Substitutions in a minibinder against profilin

The target was profilin from Cypriniformes.

Target sequence: MNPFPRLLEDCLINTNNVESAAIIVSKTKNITGACNYTDSPEQTQKFLDAFKHLEATRRRGLVFRDQLYVCVRADQHSIYTKREGHGLILVKTSLYLIVATYSEDMYPSICVEAVEKLGK

Starting minibinder: SYEEEKQKIEERAKGASPKKQKIVKREIKQTDKSKKVTEKAIEETKEELKKNPGSEELQLNLAIIKELLIFFLRPGLGTAMAILNSAHN

Modelled complex:
């Protein structure tokens, strides 16, 4: 049984912290769990590339679904971006990449504080 | 530990405004729920792995869920502390 959709729903979506979320296996780029999230391998590669080029990401931001998101903070573990009341949070380890989106009326604690805390 | 950090935040919240106390309490409650759900998923995956010890899929799942536990706990308590440190009402 795949536990990840349930974990994302129970821990992120149902707490009204995020609109959508996905867990992607870093090595294969396979989406192993998602709630309200679909995207292409090309989009996933852009996320991985953003972590490889942190200074460019901080300066230029990140294109997500053909829209430019301005980088608020980026380090090797997390990238926080936003665009017009929408946020995009990326968290990466050697094992996985978490993608999460939110709107400003949700302004979820987990998205903002995760970026700030992971900035170690 | 999680319980020690949670107690510290709860103690500090006593000096905050009623509005901040309510928000902090909500954040802690949500974090406690996420901890419980994720720990249950860890135990369920361990039980499945006992039935199929060579499963690379179950081994990977278990490793990821353990890391997710840290991911779910860290921001919840950090957010509570940031609210207590902020100038917001």
């Amino acid at each position: 049984m795949n536990p990840f959709p349930r974990l994302l729903e129970d821990c992120l979506i149902n707490t009204n912290n995020v609109e959508s979320a996905a867990i992607i296996v870093s090595k294969t780029k396979n989406i192993t769990g998602a709630c309200n999230y679909t995207d292409s391998p090309e989009q996933t590669q852009k996320f991985l590339d953003a972590f490889k080029h942190l200074e460019a990401t901080r300066r230029r931001g990140l294109v997500f679904r053909d829209q430019l998101y301005v980088c608020v903070r980026a380090d090797q573990h997390s990238i926080y971006t936003k665009r017009e009341g929408h946020g995009l949070i990326l968290v990466k380890t050697s094992l996985y990449l978490i993608v999460a989106t939110y709107s400003e009326d949700m302004y979820p604690s987990i998205c903002v504080e995760a970026v700030e805390k992971l900035g170690k | 530990s999680y319980e020690e950090e949670k107690q510290k935040i709860e103690e500090r919240a006593k000096g905050a405004s009623p509005k901040k106390q309510k928000i902090v309490k909500r954040e802690i409650k949500q974090t406690d729920k996420s901890k419980k759900v994720t720990e249950k998923a860890i135990e369920e995956t361990k039980e499945e792995l006992k039935k199929n010890p060579g499963s690379e899929e179950l081994q990977l799942n278990l490793a990821i869920i353990k890391e997710l536990l840290i991911f779910f706990l860290r921001p919840g308590l950090g957010t509570a502390m940031a609210i207590l440190n902020s100038a917001h009402n």

All structures and effects on binding described here were computed, so they are plausible estimates and not measurements.

In round 1, the binder substitutions E48D+E67D left predicted affinity about unchanged. E48 had only grazed target M1, and aspartate made no steady contact. E67 had hydrogen-bonded to target T93 and rested against L95 and Y96, whereas the shorter D67 both touched and hydrogen-bonded to Y96. One polar contact may have stood in for the other. The starting design remained the current lead.

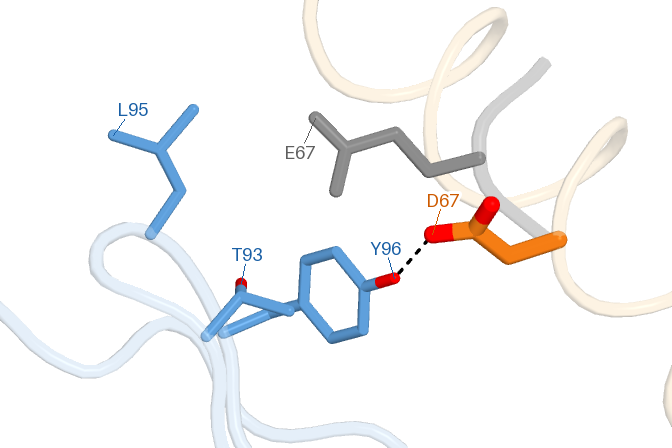
E67D, with the old side chain in gray, the new one in orange, and target T93, L95 and Y96 in blue. Here and below, any dashes link polar atoms that lie close in one sampled model; the discussion ignores those that don't recur across predictions.

Round 2 tried V37A+T38D in the binder's second helix and gave a large predicted loss. V37 had lain against target C11, with T38 lightly touching L7 and C11. The variant could not be placed reliably on the target. Removing nonpolar bulk and setting a charge beside a hydrophobic patch could each be costly, but their effects were not separated.

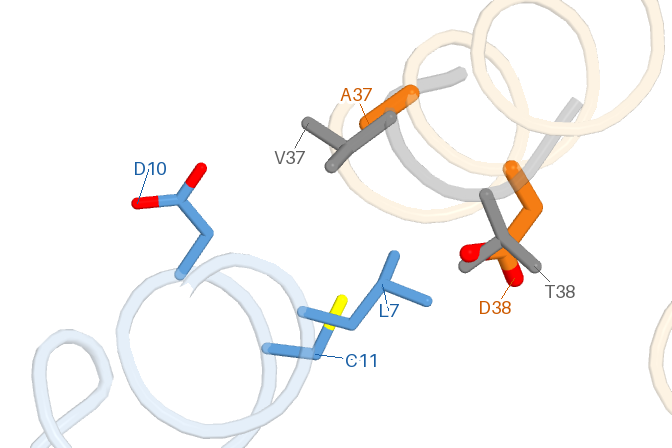
V37A+T38D laid onto the earlier pose, beside target L7, D10 and C11.

With E67W in round 3, the modelled interaction became much weaker. The glutamate, in the third helix, had bonded to target T93 beside L95 and Y96, and no dependable binding arrangement emerged with tryptophan. Since aspartate had been tolerated, this site probably suits a modest polar side chain better than a bulky ring.

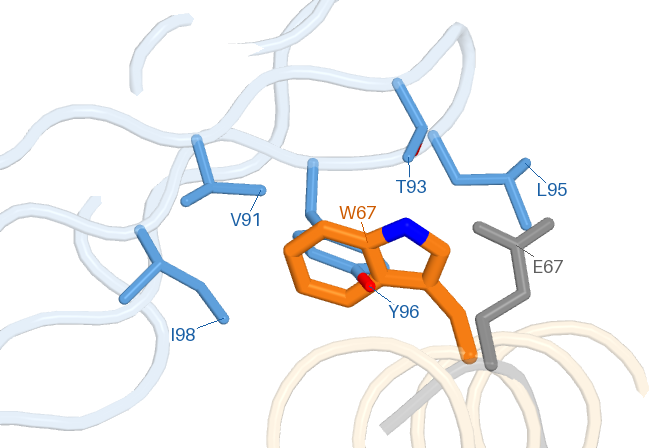
E67W superimposed on the earlier pose, among target V91, T93, L95, Y96 and I98.

R74Q, in round 4, made no appreciable difference to the score. The third-helix arginine had brushed target K117, and glutamine settled more closely against it, while binder L60 picked up target V25. Removing a positive charge beside a lysine might seem helpful, but the added contacts brought no clear benefit, and the substitution was not kept.

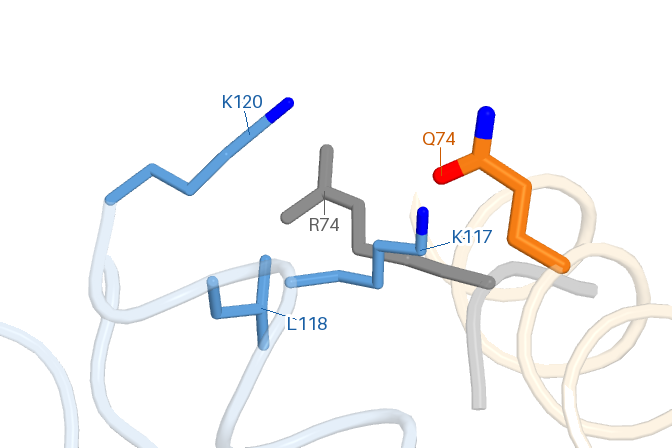
R74Q near target K117, L118 and K120.

Round 5 introduced A63V in the third helix and produced a poorer predicted binder. Alanine and valine both made only glancing contact with target L95, so the contacts do not explain the loss. Valine branches close to the backbone and is less comfortable in a helix, which may have contributed.

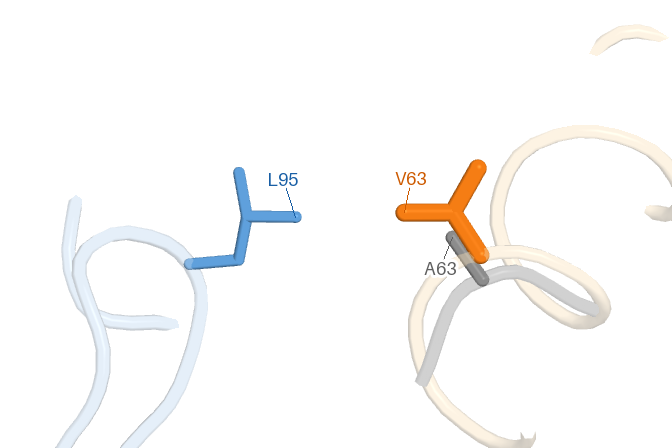
A63V beside target L95.

I64E, in round 6, was expected to reduce affinity sharply. The isoleucine had extended from the third helix to the aromatic rings of target F4 and Y96, and the variant had no convincing bound position. A carboxylate there would presumably have to shed its water without finding a compensating charge.

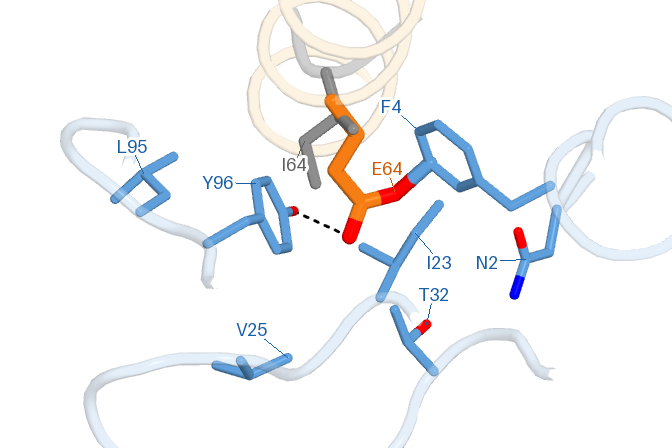
I64E with surrounding target residues, including F4, I23, V25 and Y96.

In round 7, E27D scored about level with the current lead. Shortening this second-helix side chain removed its hydrogen bond to target S109. The binder shifted, its T79 leaving S109 and its L60 meeting target V25. The hydrogen bond therefore appeared dispensable, although the substitution was not carried forward.

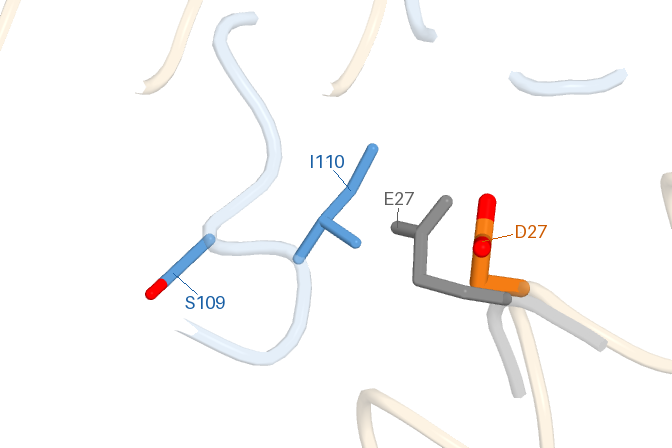
E27D beside target S109 and I110.

Round 8 combined L68P+R74E, and the result was far inferior by the score. Binder L68 had nestled among target F4, I23, Y96 and I98, while R74 only skirted K117. No trustworthy complex was predicted. Proline is the likelier cause, since it would both remove hydrophobic bulk and interrupt the third helix's backbone hydrogen bonds, but it was not tested alone.

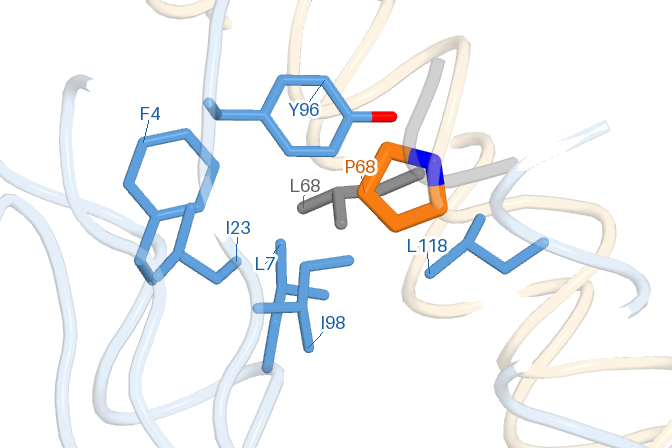
L68P among target residues including F4, L7, I23, Y96 and I98.

Predicted affinity held steady with A82R in round 9. The alanine, late in the third helix, had no stable partner, and arginine reached just far enough to graze target Y107, S109 and E113. It formed no salt bridge with E113, and such loose contacts probably offered little. The starting design was still the current lead.

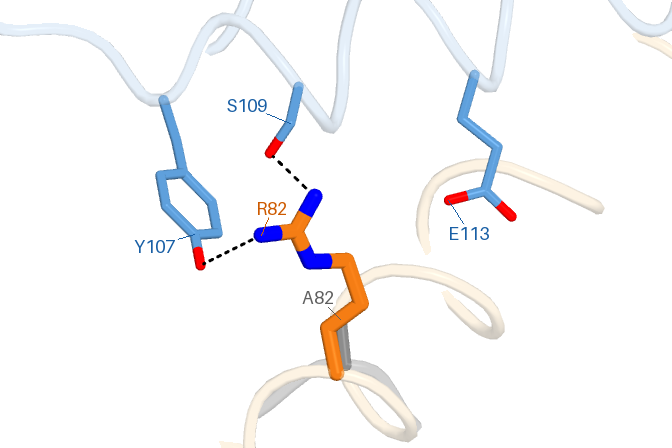
A82R near target Y107, S109 and E113, with the old binder laid onto the new pose.

Round 10 brought I65T+P75L, both in the third helix, and a predicted gain. I65 had pressed against target P3, F4 and L7, which threonine touched only lightly. P75 had met target I110, whereas leucine lay against A114. The binder shifted: its F71 exchanged target V91 for L12 and L118, its R74 hydrogen-bonded to the backbone of target K117, and its T79 left target S109. Replacing proline may have eased the helix into a better fit, though neither substitution can be credited separately. The pair was kept in the new current lead.

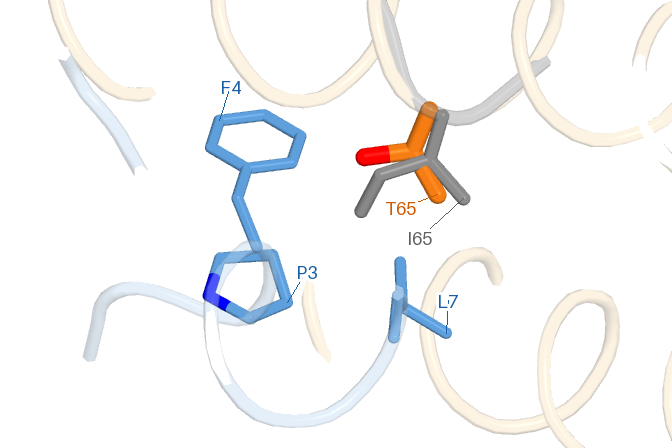
I65T beside target P3, F4 and L7.

A63S, in round 11, left the modelled interaction about as strong as in the new lead. Serine, like alanine, scarcely reached target L95. Elsewhere binder F71 regained target V91, and binder R74 lost its backbone hydrogen bond. Taken with the valine result, this suggested that small size mattered more than polarity at position 63. Alanine was retained.

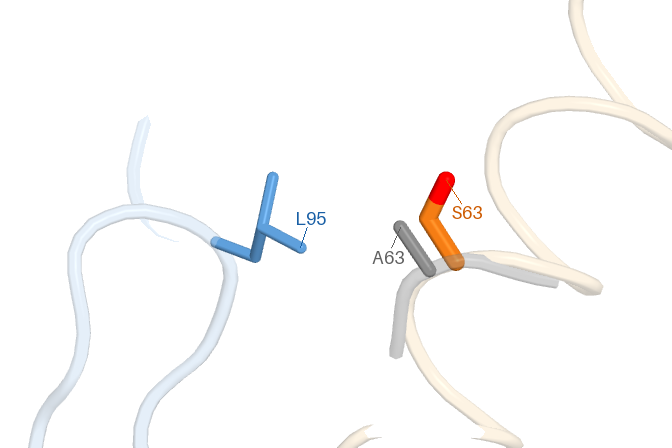
A63S next to target L95.

In round 12, T45V was expected to enhance affinity. The second-helix threonine had no steady target contact, but valine rested on target P3. Binder T38 and E44 also gained contact with target L7 and M1, respectively, and binder F71 recovered V91, although R74 lost its bond to target K117. Exchanging a hydroxyl for a methyl group preserves shape while adding nonpolar surface, which plausibly suited the proline ring. T45V joined I65T+P75L in the current lead.

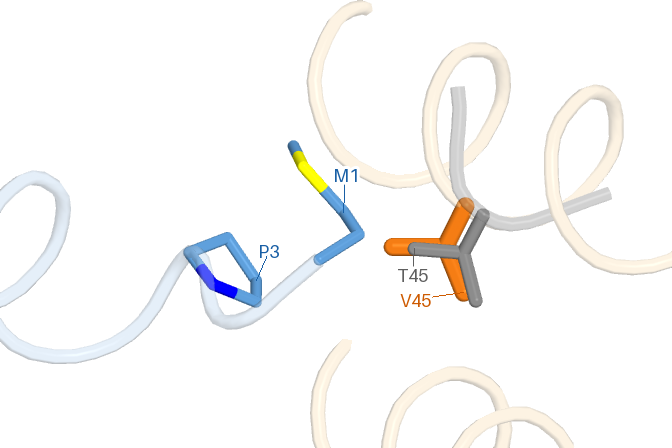
T45V beside target M1 and P3.

R26F+L68S made a much poorer predicted binder in round 13. Position 26, in the second helix, merely traded a faint contact with target Y107 for one with T15. L68 had been seated against target F4, I23 and I98, while serine only skimmed F4 and I23. New contacts from binder I64 to target I23 and from binder F72 to target L8 did not compensate. The loss probably came from leaving a small hydroxyl in a hydrophobic hollow, though R26F may have shared in it.

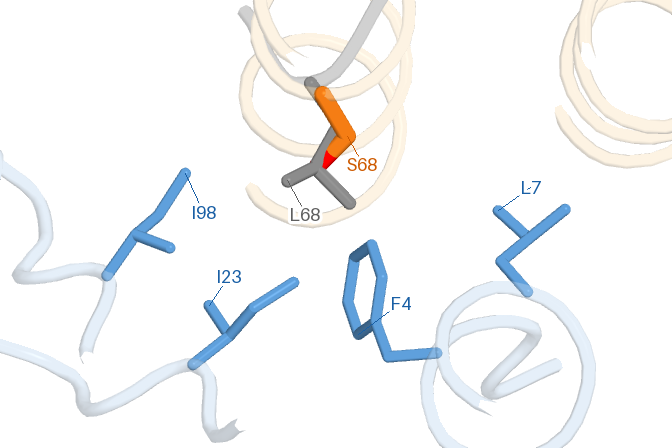
L68S among target F4, L7, I23 and I98.

Round 14 tested E67F+F72Y, with a large predicted loss. In the current lead, E67 lay against target Y96 and F72, also in the third helix, covered target L7, C11 and L12. The variant's placement was too uncertain to read contacts from. An aromatic ring at 67 recalled the tryptophan result, and tyrosine at 72 would bring a hydroxyl to a nonpolar patch, so either could have been responsible.

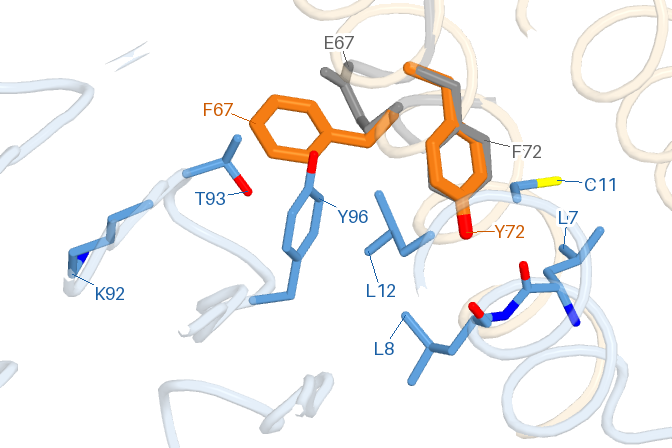
E67F+F72Y laid onto the earlier pose, with target residues including L7, C11, L12, T93 and Y96.

The modelled interaction weakened greatly with I64K+F71P in round 15. I64 had contacted target F4 and Y96, and F71 had contacted target L12, V91 and I98. No reliable bound structure was found. The pair put a charge at one hydrophobic position and a helix-breaking residue at another, and both were plausible causes.

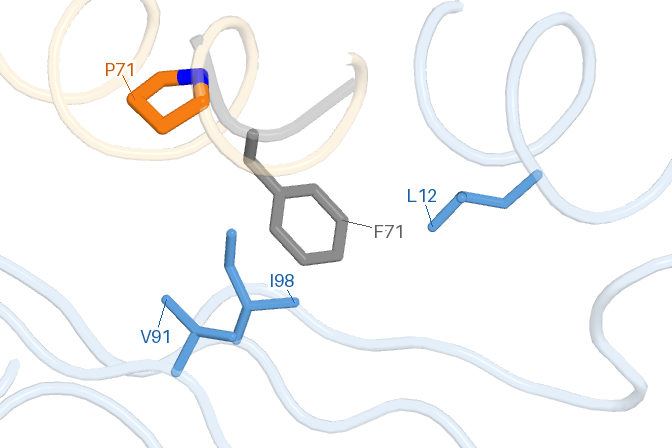
F71P superimposed on the earlier pose, beside target L12, V91 and I98.

I64M, in round 16, was superior by the score. Where isoleucine had met target F4 and Y96, methionine kept F4 and reached I23, V25 and L95. Binder L68 also gained target L7. A longer, flexible, unbranched side chain apparently followed this surface better while preserving the nonpolar character that glutamate and lysine lacked. The substitution was added to the current lead.

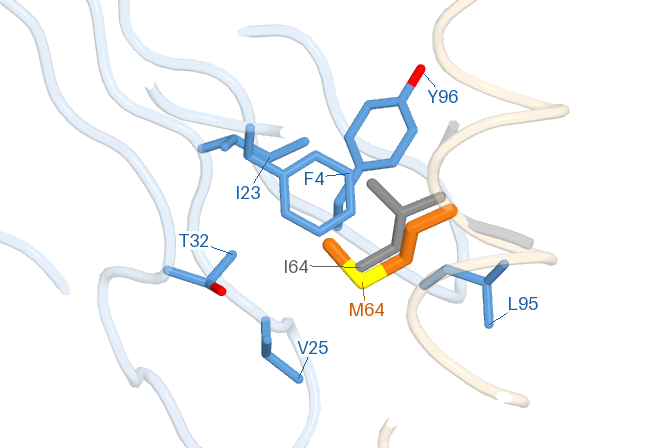
I64M among target F4, I23, V25, T32, L95 and Y96.

Round 17 paired L60Y+T79K, toward opposite ends of the third helix, and was expected to reduce affinity. Tyrosine kept the leucine's contact with target V25, added L95 and hydrogen-bonded to its backbone. Lysine gave up the threonine's contact with target I110 to touch and hydrogen-bond to N17. Binder E44 gained a salt bridge with target R6, but binder M64 lost V25. The new polar contacts, which compete with water, may not have repaid the lost nonpolar packing. Neither substitution was kept.

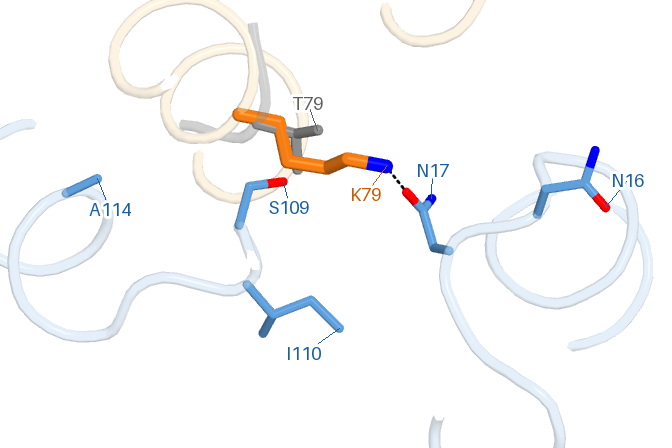
T79K near target N16, N17, S109, I110 and A114.

A large predicted loss followed A63F in round 18. Alanine had just reached target L95, and phenylalanine did no more than brush S94. Binder L60 and M64 both lost target V25, and M64 also lost L95 while gaining I98. The ring seemed to unseat its neighbours without finding a site of its own, consistent with a preference for small residues here.

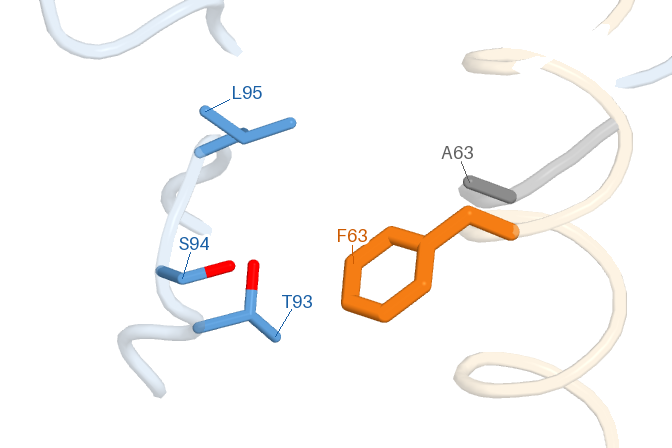
A63F beside target T93, S94 and L95.

In round 19, F71I proved far inferior by the score. Phenylalanine had spanned target L12, V91, I98 and L118, of which isoleucine retained only L118. Farther along the helix, binder L60 lost target V25, and binder M64 lost V25 and L95. Hydrophobicity alone was apparently insufficient, and the ring's reach and breadth may have helped seat the whole helix.

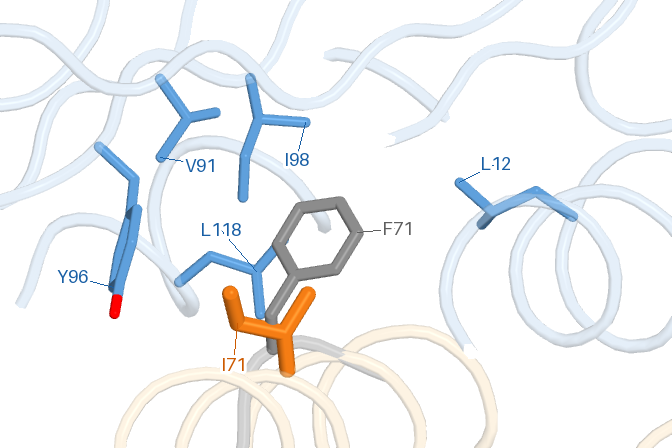
F71I among target L12, V91, Y96, I98 and L118.

The best design overall was that of round 16, which carried T45V+I64M+I65T+P75L and was a far better predicted binder than the start, with a confidently modelled interface.

Final sequence: SYEEEKQKIEERAKGASPKKQKIVKREIKQTDKSKKVTEKAIEEVKEELKKNPGSEELQLNLAMTKELLIFFLRLGLGTAMAILNSAHN

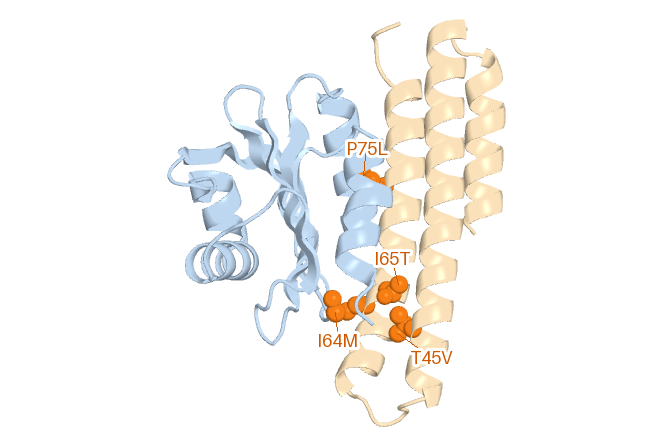
The final complex, with the target in pale blue, the binder in pale orange and the side chains that differ from the start as orange spheres.

Against this target, the predictions favor a largely hydrophobic face on the binder's third helix, carried by positions 64, 68, 71 and 72. Position 64 did best with flexible, nonpolar methionine reaching target F4, I23, V25 and L95. Position 71 did much better with phenylalanine, spanning target L12, V91, I98 and L118, than with isoleucine. Leucine at 68, against target F4, L7 and I23, and phenylalanine at 72, against target L7, C11 and L12, also appear worth keeping, although both were changed only in pairs. The second helix supports this face along the target's N-terminal stretch, where valine at 45 was preferred to threonine beside target M1 and P3. Threonine at 65 and leucine at 75 were favored as a combination.

At the margins, the predictions favor a small residue, alanine or serine, at binder position 63, and an acidic side chain at 67 that can hydrogen-bond to target T93 or Y96. Binder E27D, R74Q and A82R made little difference, as did E48D alongside E67D. The changes to avoid are charge at 64, bulk at 63 or 67, loss of the ring at 71 and, on the evidence of paired substitutions, proline or a small polar residue in the middle of the hydrophobic face. Additional hydrogen bonds did not ensure a predicted gain, and the two single substitutions that did bring one both extended nonpolar contact with little change in side-chain size.